# Mutating a helical minibinder against a response regulator receiver domain

The starting design was a 64-residue helical minibinder, and its target was a response regulator receiver domain-containing protein from Acidobacteriaceae. All structures and binding outcomes here come from computation, with no experimental measurement behind them.

Target: MKQRVLIVDDDRLVADTLSLVFRLNGFDSEARYSAADGLNLARSFAPTLLLTDVTMPGESGLDLADAVAREMPDCKLMMLTAYESNTPHVEKHTARTRRPIRMLYKPVRPEELIREVHELLLA

Starting binder: MSEEDLERLSIEELLEILWAFFIAYQRAKSGGDFDPEDFEFAKKFRKVLKKMIERELERRKRRQ

Predicted starting complex, target first:
Amino acid sequence: MKQRVLIVDDDRLVADTLSLVFRLNGFDSEARYSAADGLNLARSFAPTLLLTDVTMPGESGLDLADAVAREMPDCKLMMLTAYESNTPHVEKHTARTRRPIRMLYKPVRPEELIREVHELLLA
Amino acid sequence: MSEEDLERLSIEELLEILWAFFIAYQRAKSGGDFDPEDFEFAKKFRKVLKKMIERELERRKRRQ
């Protein structure tokens, strides 16, 4: 029962590094660098977890999370952000969708990320 | 450290080095203290690590 983790972050170094970490930790993982490309892949990859940055050029991580939650309701949602000011925006969106989104703040420690993901997926 | 030197390391050792640079990179991006040369090294290192991981995954597929 291998979990599938989709990473979306416009910082290619961050996205690719996290994807490699997940692969070495027993996950199937793919990285994309925009909300549009992330959603396109999600439809074939069928992720069990979406890990996305909140602020990206074009469509936001919130837009992506909304689409994924609608199309793939069993997919867990997690967001990375460098800014605590994004928390009210995510909370407002979460209240509308009624689906919990786990927030993590950059810089993220890899050990902490993997631990948080295991907790989320096993909950 | 050369690409040849990096290829002699285990995947676990490579990942440990990448994690050290990744943490420094994330801190520098937030705080602005990181040497750009260290960033370029991290990109080169990640490229080597990706290549080695892909080789390992292909090797495992063939053994199955």
């Amino acid at each position: 029962m291998k979990q599938r983790v989709l990473i979306v972050d416009d910082d290619r170094l961050v996205a690719d590094t996290l994807s490699l970490v997940f692969r070495l930790n027993g996950f199937d993982s793919e990285a994309r660098y925009s909300a549009a490309d992330g959603l396109n892949l999600a439809r074939s990859f069928a992720p069990t977890l979406l890990l996305t940055d909140v602020t990206m050029p074009g469509e936001s991580g919130l837009d992506l999370a909304d689409a994924v939650a609608r199309e793939m309701p069993d997919c867990k949602l997690m967001m990375l952000t460098a800014y605590e000011s994004n928390t009210p925006h995510v909370e407002k969106h979460t209240a509308r969708t009624r689906r919990p989104i786990r927030m993590l703040y950059k810089p993220v420690r890899p050990e902490e990320l993997i631990r948080e993901v295991h907790e989320l997926l096993l909950a | 450290m050369s690409e040849e030197d990096l290829e002699r390391l285990s995947i676990e050792e490579l990942l440990e080095i990448l994690w050290a640079f990744f943490i420094a990179y994330q801190r520098a991006k937030s705080g602005g203290d990181f040497d750009p040369e260290d960033f370029e090294f991290a990109k080169k290192f990640r490229k080597v690590l990706k290549k080695m991981i892909e080789r390992e995954l292909e090797r495992r597929k063939r053994r199955q």

The binder lay against the target through helices 2 and 3. On helix 2, Ile11 touched target Leu24, Leu18 met target Thr17, Trp19 met target Pro110, and Phe22 covered target Val14 and Thr17. Tyr25 and Lys29 held target Asp11 by a hydrogen bond and a salt bridge. From helix 3, Phe39, Arg46, Lys50 and Ile53 lined the target's Leu13, Leu20 and Leu24, with Arg46 also pairing with target Asp16.

Each mutant was compared with the parent, the best binder up to that point.

## Trp19Tyr/Ile23Met

Predicted affinity rose with Trp19Tyr/Ile23Met. Binder position 19 moved from target Pro110 to the target loop of Pro107, Val108 and Arg109. Met23 reached that loop's Pro107, whereas Ile23 had had no stable partner. A longer, flexible side chain plausibly helped span the gap, though the two mutations were not separated. This mutant became the parent.

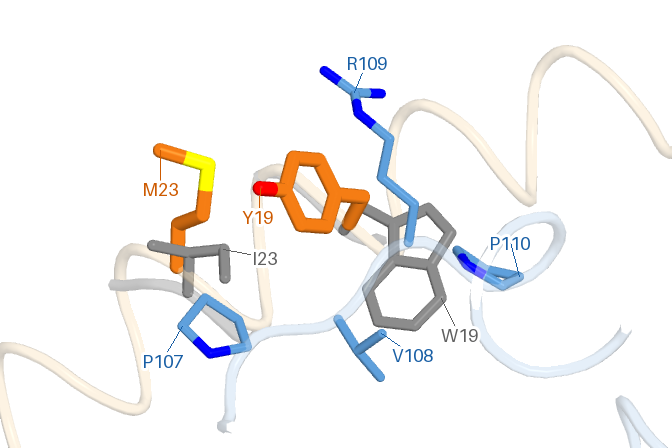
Trp19Tyr/Ile23Met by target Pro107 to Pro110, the old binder overlaid on the new pose, with old side chains gray, new ones orange and target residues blue. Only one of the repeated predictions is pictured each time, with dashes for its possible hydrogen bonds; the description keeps to bonds found in a majority of the models.

## Glu16Arg/Tyr19Phe/Phe22Leu/Arg60Tyr

This mutant underperformed badly in silico and could not be placed reliably on the target. In the parent, Tyr19 had lain along the target loop, Phe22 against target Thr17, and Arg60 had hydrogen-bonded to the backbone of target Leu24. Glu16 had no regular contact. No single cause could be identified, and the parent stayed.

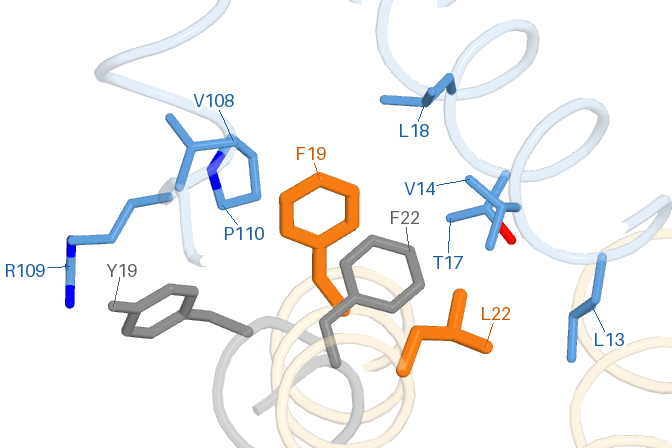
Tyr19Phe and Phe22Leu with target Val14, Thr17, Leu18 and Pro110.

## Ala42Leu/Arg46Ala

Predicted affinity was essentially unchanged by Ala42Leu/Arg46Ala. Binder position 42 still only grazed target Leu13, and Ala46 kept the arginine's contact with it, suggesting that the long charged side chain was dispensable. The binder shifted, bringing its Leu15 onto target Leu24 and its Tyr19 from the loop to target Val21 and Pro110. Neither mutation was kept.

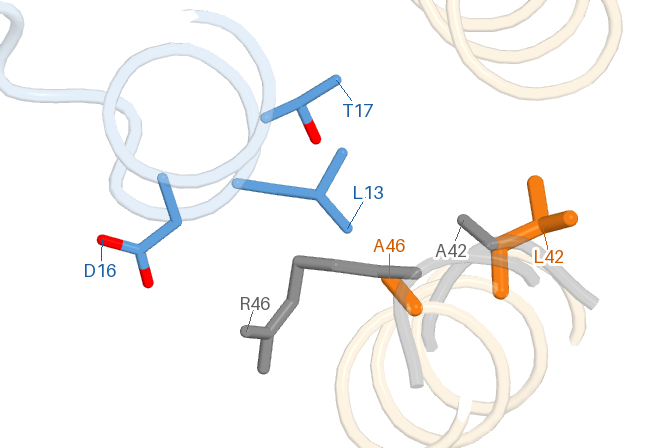
Arg46Ala and Ala42Leu beside target Leu13, Asp16 and Thr17.

## Glu16Ala/Gln26Leu/Leu49Met

With these mutations, predicted affinity fell steeply and no dependable pose remained. Binder Gln26 had rested against target Ala82 and Lys106, while Leu49 only brushed target Thr17 and Glu16 had no lasting partner. Replacing the polar Gln26 was the likeliest cause, as it was the most engaged. The mutant was dropped.

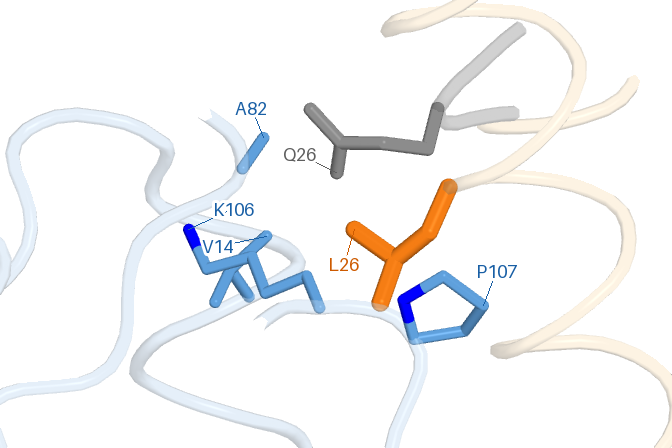
Gln26Leu near target Ala82, Lys106 and Pro107.

## Tyr25Phe/Leu57Ala/Arg60Tyr

Predicted affinity was far lower for this mutant, whose placement was also uncertain. Tyr25Phe removed the hydroxyl suited to bonding with target Asp11, Leu57Ala shortened a side chain that had leaned on target Arg23, and Arg60Tyr replaced the donor to the target's Leu24 backbone. Any of these could have mattered. The parent was retained.

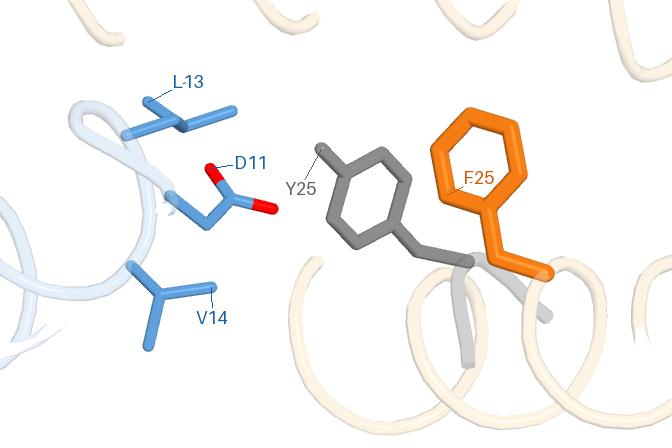
Tyr25Phe beside target Asp11, Leu13 and Val14.

## Glu7Asp/Lys50Arg

Glu7Asp/Lys50Arg underperformed in silico. Binder position 7 stayed off the target, and Arg50 lay on target Leu20 as the lysine had. Elsewhere, Tyr19 left the target loop for Pro110, Leu15 met target Leu24, and Met23 gained target Arg109. These exchanges did not clearly explain the decline, and the pair was discarded.

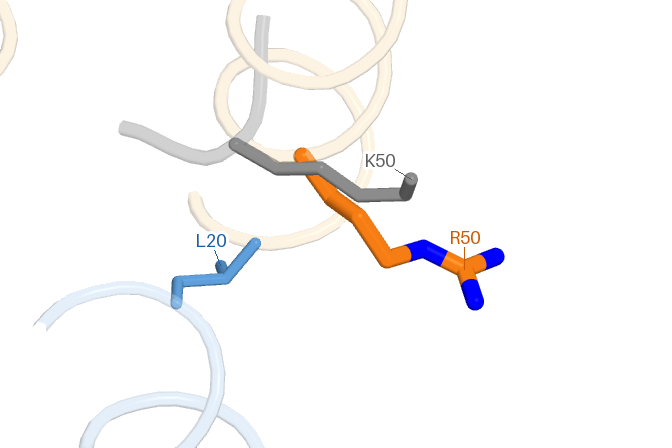
Lys50Arg next to target Leu20.

## Arg27Glu/Ala42Leu/Arg46Asn/Lys50Arg

Predicted affinity rose sharply with this combination. Binder Glu27 reached target Pro107, which Arg27 had not steadily touched. Asn46 kept target Leu13 and added a hydrogen bond to target Thr17. Arg50 extended from target Leu20 to Thr17 and Asp16, forming a salt bridge with the aspartate, while Leu42 remained marginal. In the shifted pose, Leu15 met target Leu24, and Tyr19 settled on target Val21 and Pro110.

Ala42Leu, Lys50Arg and the Tyr19 move had all appeared before without a gain. One possible reading was that a short polar residue at 46 let the arginine one turn away reach target Asp16. All four mutations entered the new parent.

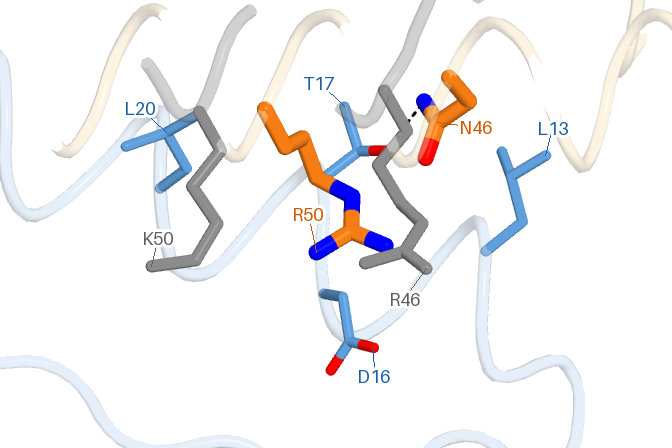
Arg46Asn and Lys50Arg along target Leu13, Asp16, Thr17 and Leu20.

## Leu18Phe/Gln26Met/Ile53Val

A large fall in predicted affinity followed these mutations. Binder Gln26 had by now been touching target Pro107 and hydrogen-bonding to the target's Val108 backbone. Met26, lacking the amide, met only target Lys106. The shorter Val53 kept target Leu20 but lost Leu24, and Phe18 stayed on target Thr17. The pose moved, and a new salt bridge from binder Glu16 to target Arg109 evidently did not compensate. The parent stood.

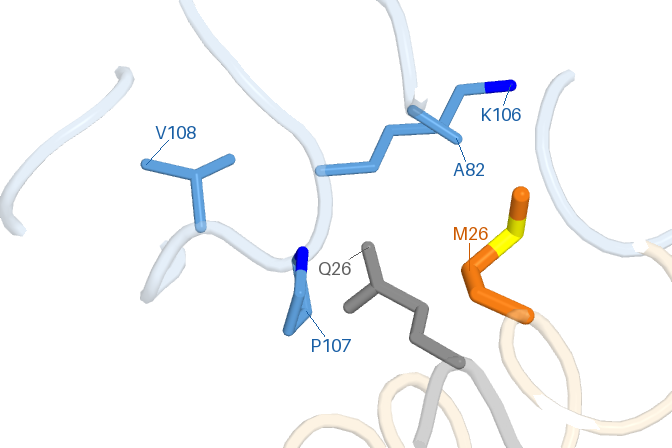
Gln26Met by target Lys106, Pro107 and Val108.

## Phe22Trp/Glu27Met/Lys29Arg/Arg50Lys

This mutant strongly underperformed in silico. Binder Phe22 had nestled among target Leu13, Val14, Thr17, Leu18 and Pro110. Trp22 kept only Thr17 and Leu18 of these, perhaps because its larger ring fitted poorly. Met27 lost target Pro107, and Lys50 gave up target Asp16 and Thr17, although Arg29 preserved the salt bridge to target Asp11. None was carried forward.

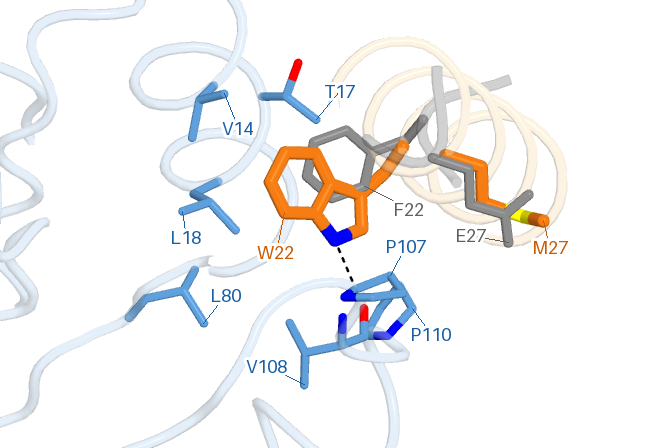
Phe22Trp and Glu27Met with target Val14, Thr17, Leu18, Pro107 and Pro110.

## Tyr19Phe/Phe22Thr/Lys43Leu

Predicted affinity fell a long way here. Binder Thr22 hydrogen-bonded to target Thr17 but no longer reached target Leu13, Leu18 or Pro110, probably a poor trade in a largely nonpolar hollow. Phe19 exchanged target Glu111 for Leu18 and Val108, and Leu43 hardly met target Leu13, where Lys43 had rested. As the binder shifted, Met23 and Gln26 lost contacts with the target loop. The mutant was set aside.

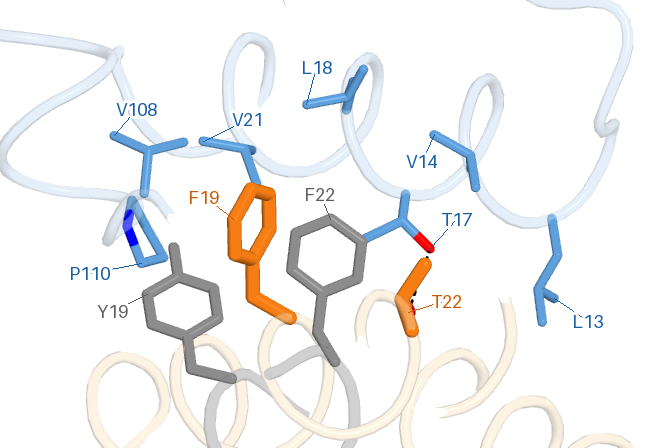
Phe22Thr and Tyr19Phe among target Val14, Thr17, Leu18, Val21 and Pro110.

## Gln26Tyr/Leu42Ile

For Gln26Tyr/Leu42Ile, predicted affinity was much lower. Binder Tyr26 lay against target Lys106 and Pro107 without the hydrogen bond to the target's Val108 backbone, and Glu27 lost target Pro107. Ile42 gave up only a faint touch on target Leu13. Together with the leucine and methionine variants, this suggested that position 26 needed glutamine's amide more than hydrophobic bulk. The parent was unchanged.

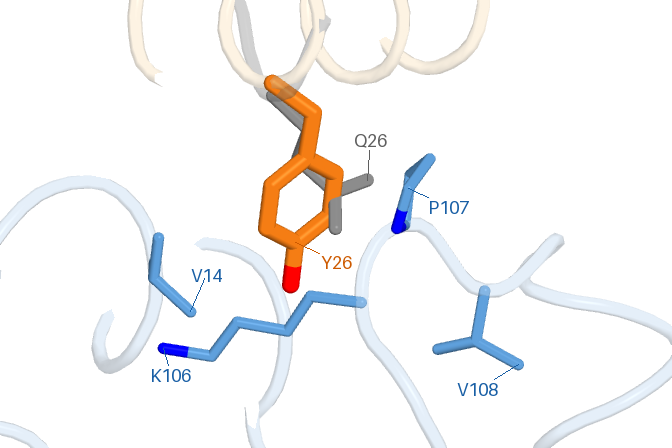
Gln26Tyr against target Lys106, Pro107 and Val108.

## Leu15Ile/Ala28Leu/Ser30Val

This mutant outperformed the parent in silico. Binder Val30 reached target Lys106, where serine had made no consistent contact. Ile15 kept target Leu24, and position 28 remained off the interface. Valine against the lysine's hydrocarbon stem offered a plausible explanation, though it was not tested alone. The mutant became the parent.

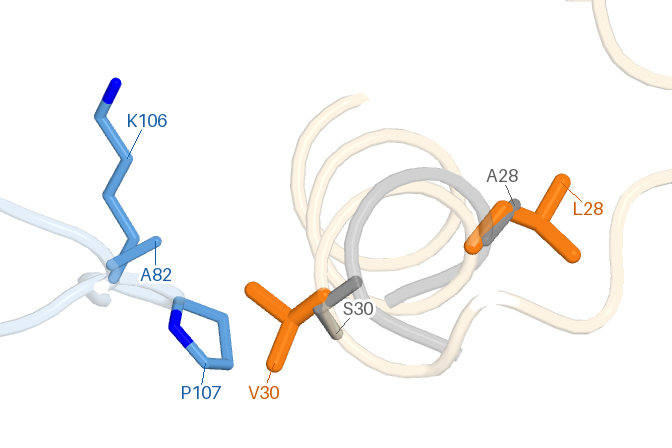
Ser30Val and Ala28Leu with target Ala82, Lys106 and Pro107.

## Tyr19Phe/Lys29Arg/Lys43Glu/Asn46Asp

Predicted affinity fell heavily with this set. Binder Phe19 lost target Glu111, Glu43 left target Leu13, and Asp46 lacked the asparagine's hydrogen bond to target Thr17. The new carboxylates may also have been repelled by target Asp16. Arg29 still paired with target Asp11. Arg50 gained hydrogen bonds but left target Leu20, and Ile53 lost target Leu24. These mutations were not kept.

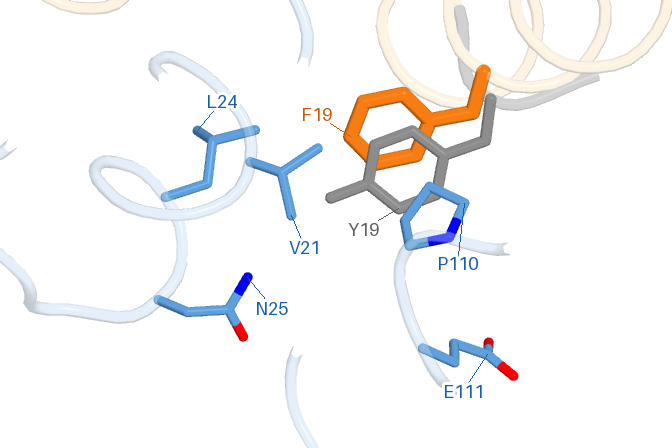
Tyr19Phe near target Val21, Pro110 and Glu111.

## Leu18Val/Phe22Tyr/Lys29Tyr/Arg50Ala

The mutant underperformed by a wide margin in silico. Binder Tyr22, like tryptophan before it, held only target Thr17 and Leu18. Tyr29 lost the salt bridge to target Asp11, and Ala50 left target Asp16 and scarcely reached Leu20. Val18 moved from target Thr17 to Leu20 and Leu24. With loop contacts from Met23 and Glu27 also lost, the cost was probably shared. The parent remained.

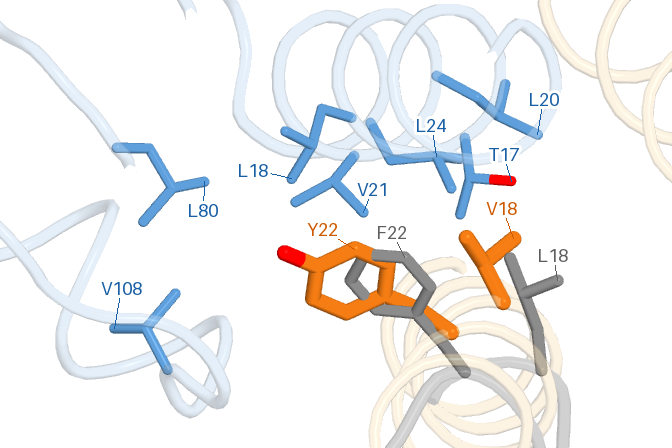
Phe22Tyr and Leu18Val by target Thr17, Leu18, Leu20 and Leu24.

## Ile17Leu/Phe39Ala/Met52Ala

Predicted affinity held about level. None of these binder positions made a stable target contact before or after, including Phe39, which had touched target Leu13 in the starting design. That fitted the lack of effect, and the parent was kept.

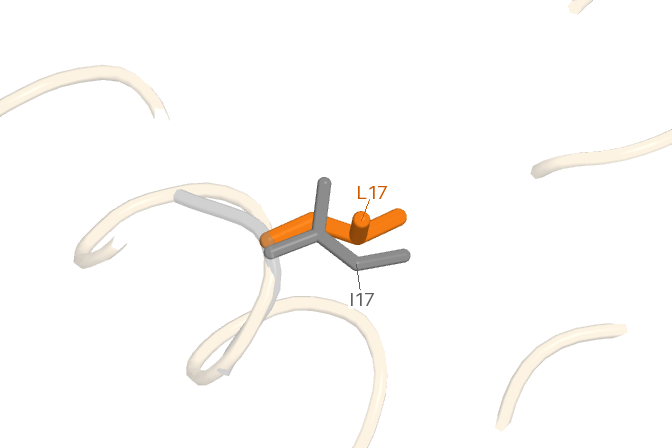
Ile17Leu, with no target residue close enough to draw.

## Ser2Thr/Phe21Val/Glu54Val/Arg60Gln

These mutations left predicted affinity much as it was. Binder Val54 kept target Leu20 but lost the glutamate's salt bridge to target Arg23, suggesting that this pairing contributed little. Positions 2, 21 and 60 had no regular target partner in either design. The mutant was not adopted.

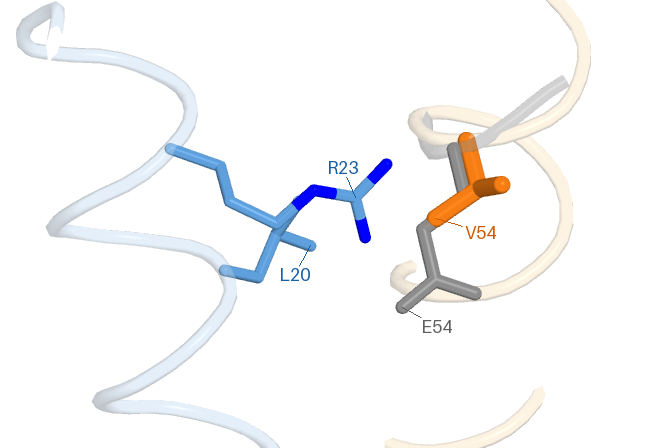
Glu54Val beside target Leu20 and Arg23.

## The resulting design

The best design was the Leu15Ile/Ala28Leu/Ser30Val mutant, which also carried Trp19Tyr/Ile23Met and Arg27Glu/Ala42Leu/Arg46Asn/Lys50Arg. Its predicted affinity was far higher than the starting design's, and its interface was modelled with confidence.

Final binder: MSEEDLERLSIEELIEILYAFFMAYQELKVGGDFDPEDFEFLKKFNKVLRKMIERELERRKRRQ

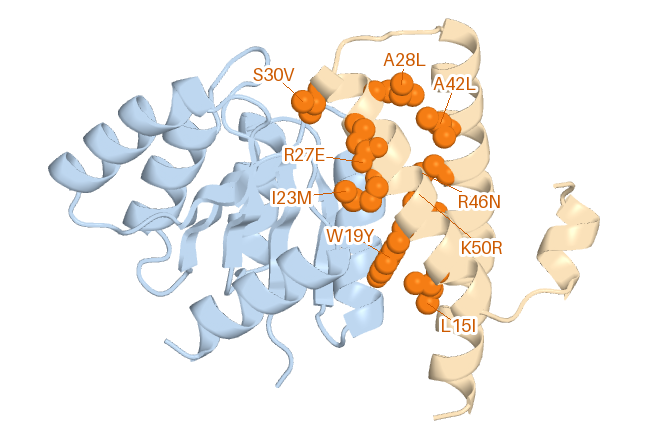
The final complex, with the target pale blue, the binder pale orange and side chains differing from the start as orange spheres.

## What this target wants from a binder

The predictions favored phenylalanine at binder position 22, among target Leu13, Val14, Thr17, Leu18 and Pro110, and tyrosine at 19, by target Val21, Pro110 and Glu111. Around this center, aliphatic Ile15, Leu18, Ile53 and Leu57 covered the target helix from Thr17 to Leu24. Along the target's Lys106 to Arg109 loop, the favored arrangement was Gln26 bonding to the backbone, flanked by Met23, Glu27 and Val30.

The target's polar groups were best met by matching partners: Tyr25 and a positive residue at 29 for target Asp11, and Asn46 for target Thr17. Arg50 lay near target Asp16, although its salt bridge did not persist in the final model. Binder positions 2, 17, 21, 39, 52 and 54 appeared tolerant.

Because mutations always came in groups, each preference remained an inference. The predictions argued most consistently against replacing Phe22 with leucine, threonine, tyrosine or tryptophan, replacing Gln26 with a hydrophobic or aromatic residue, and removing Tyr19's hydroxyl. More tentatively, they disfavored acidic side chains at binder positions 43 and 46.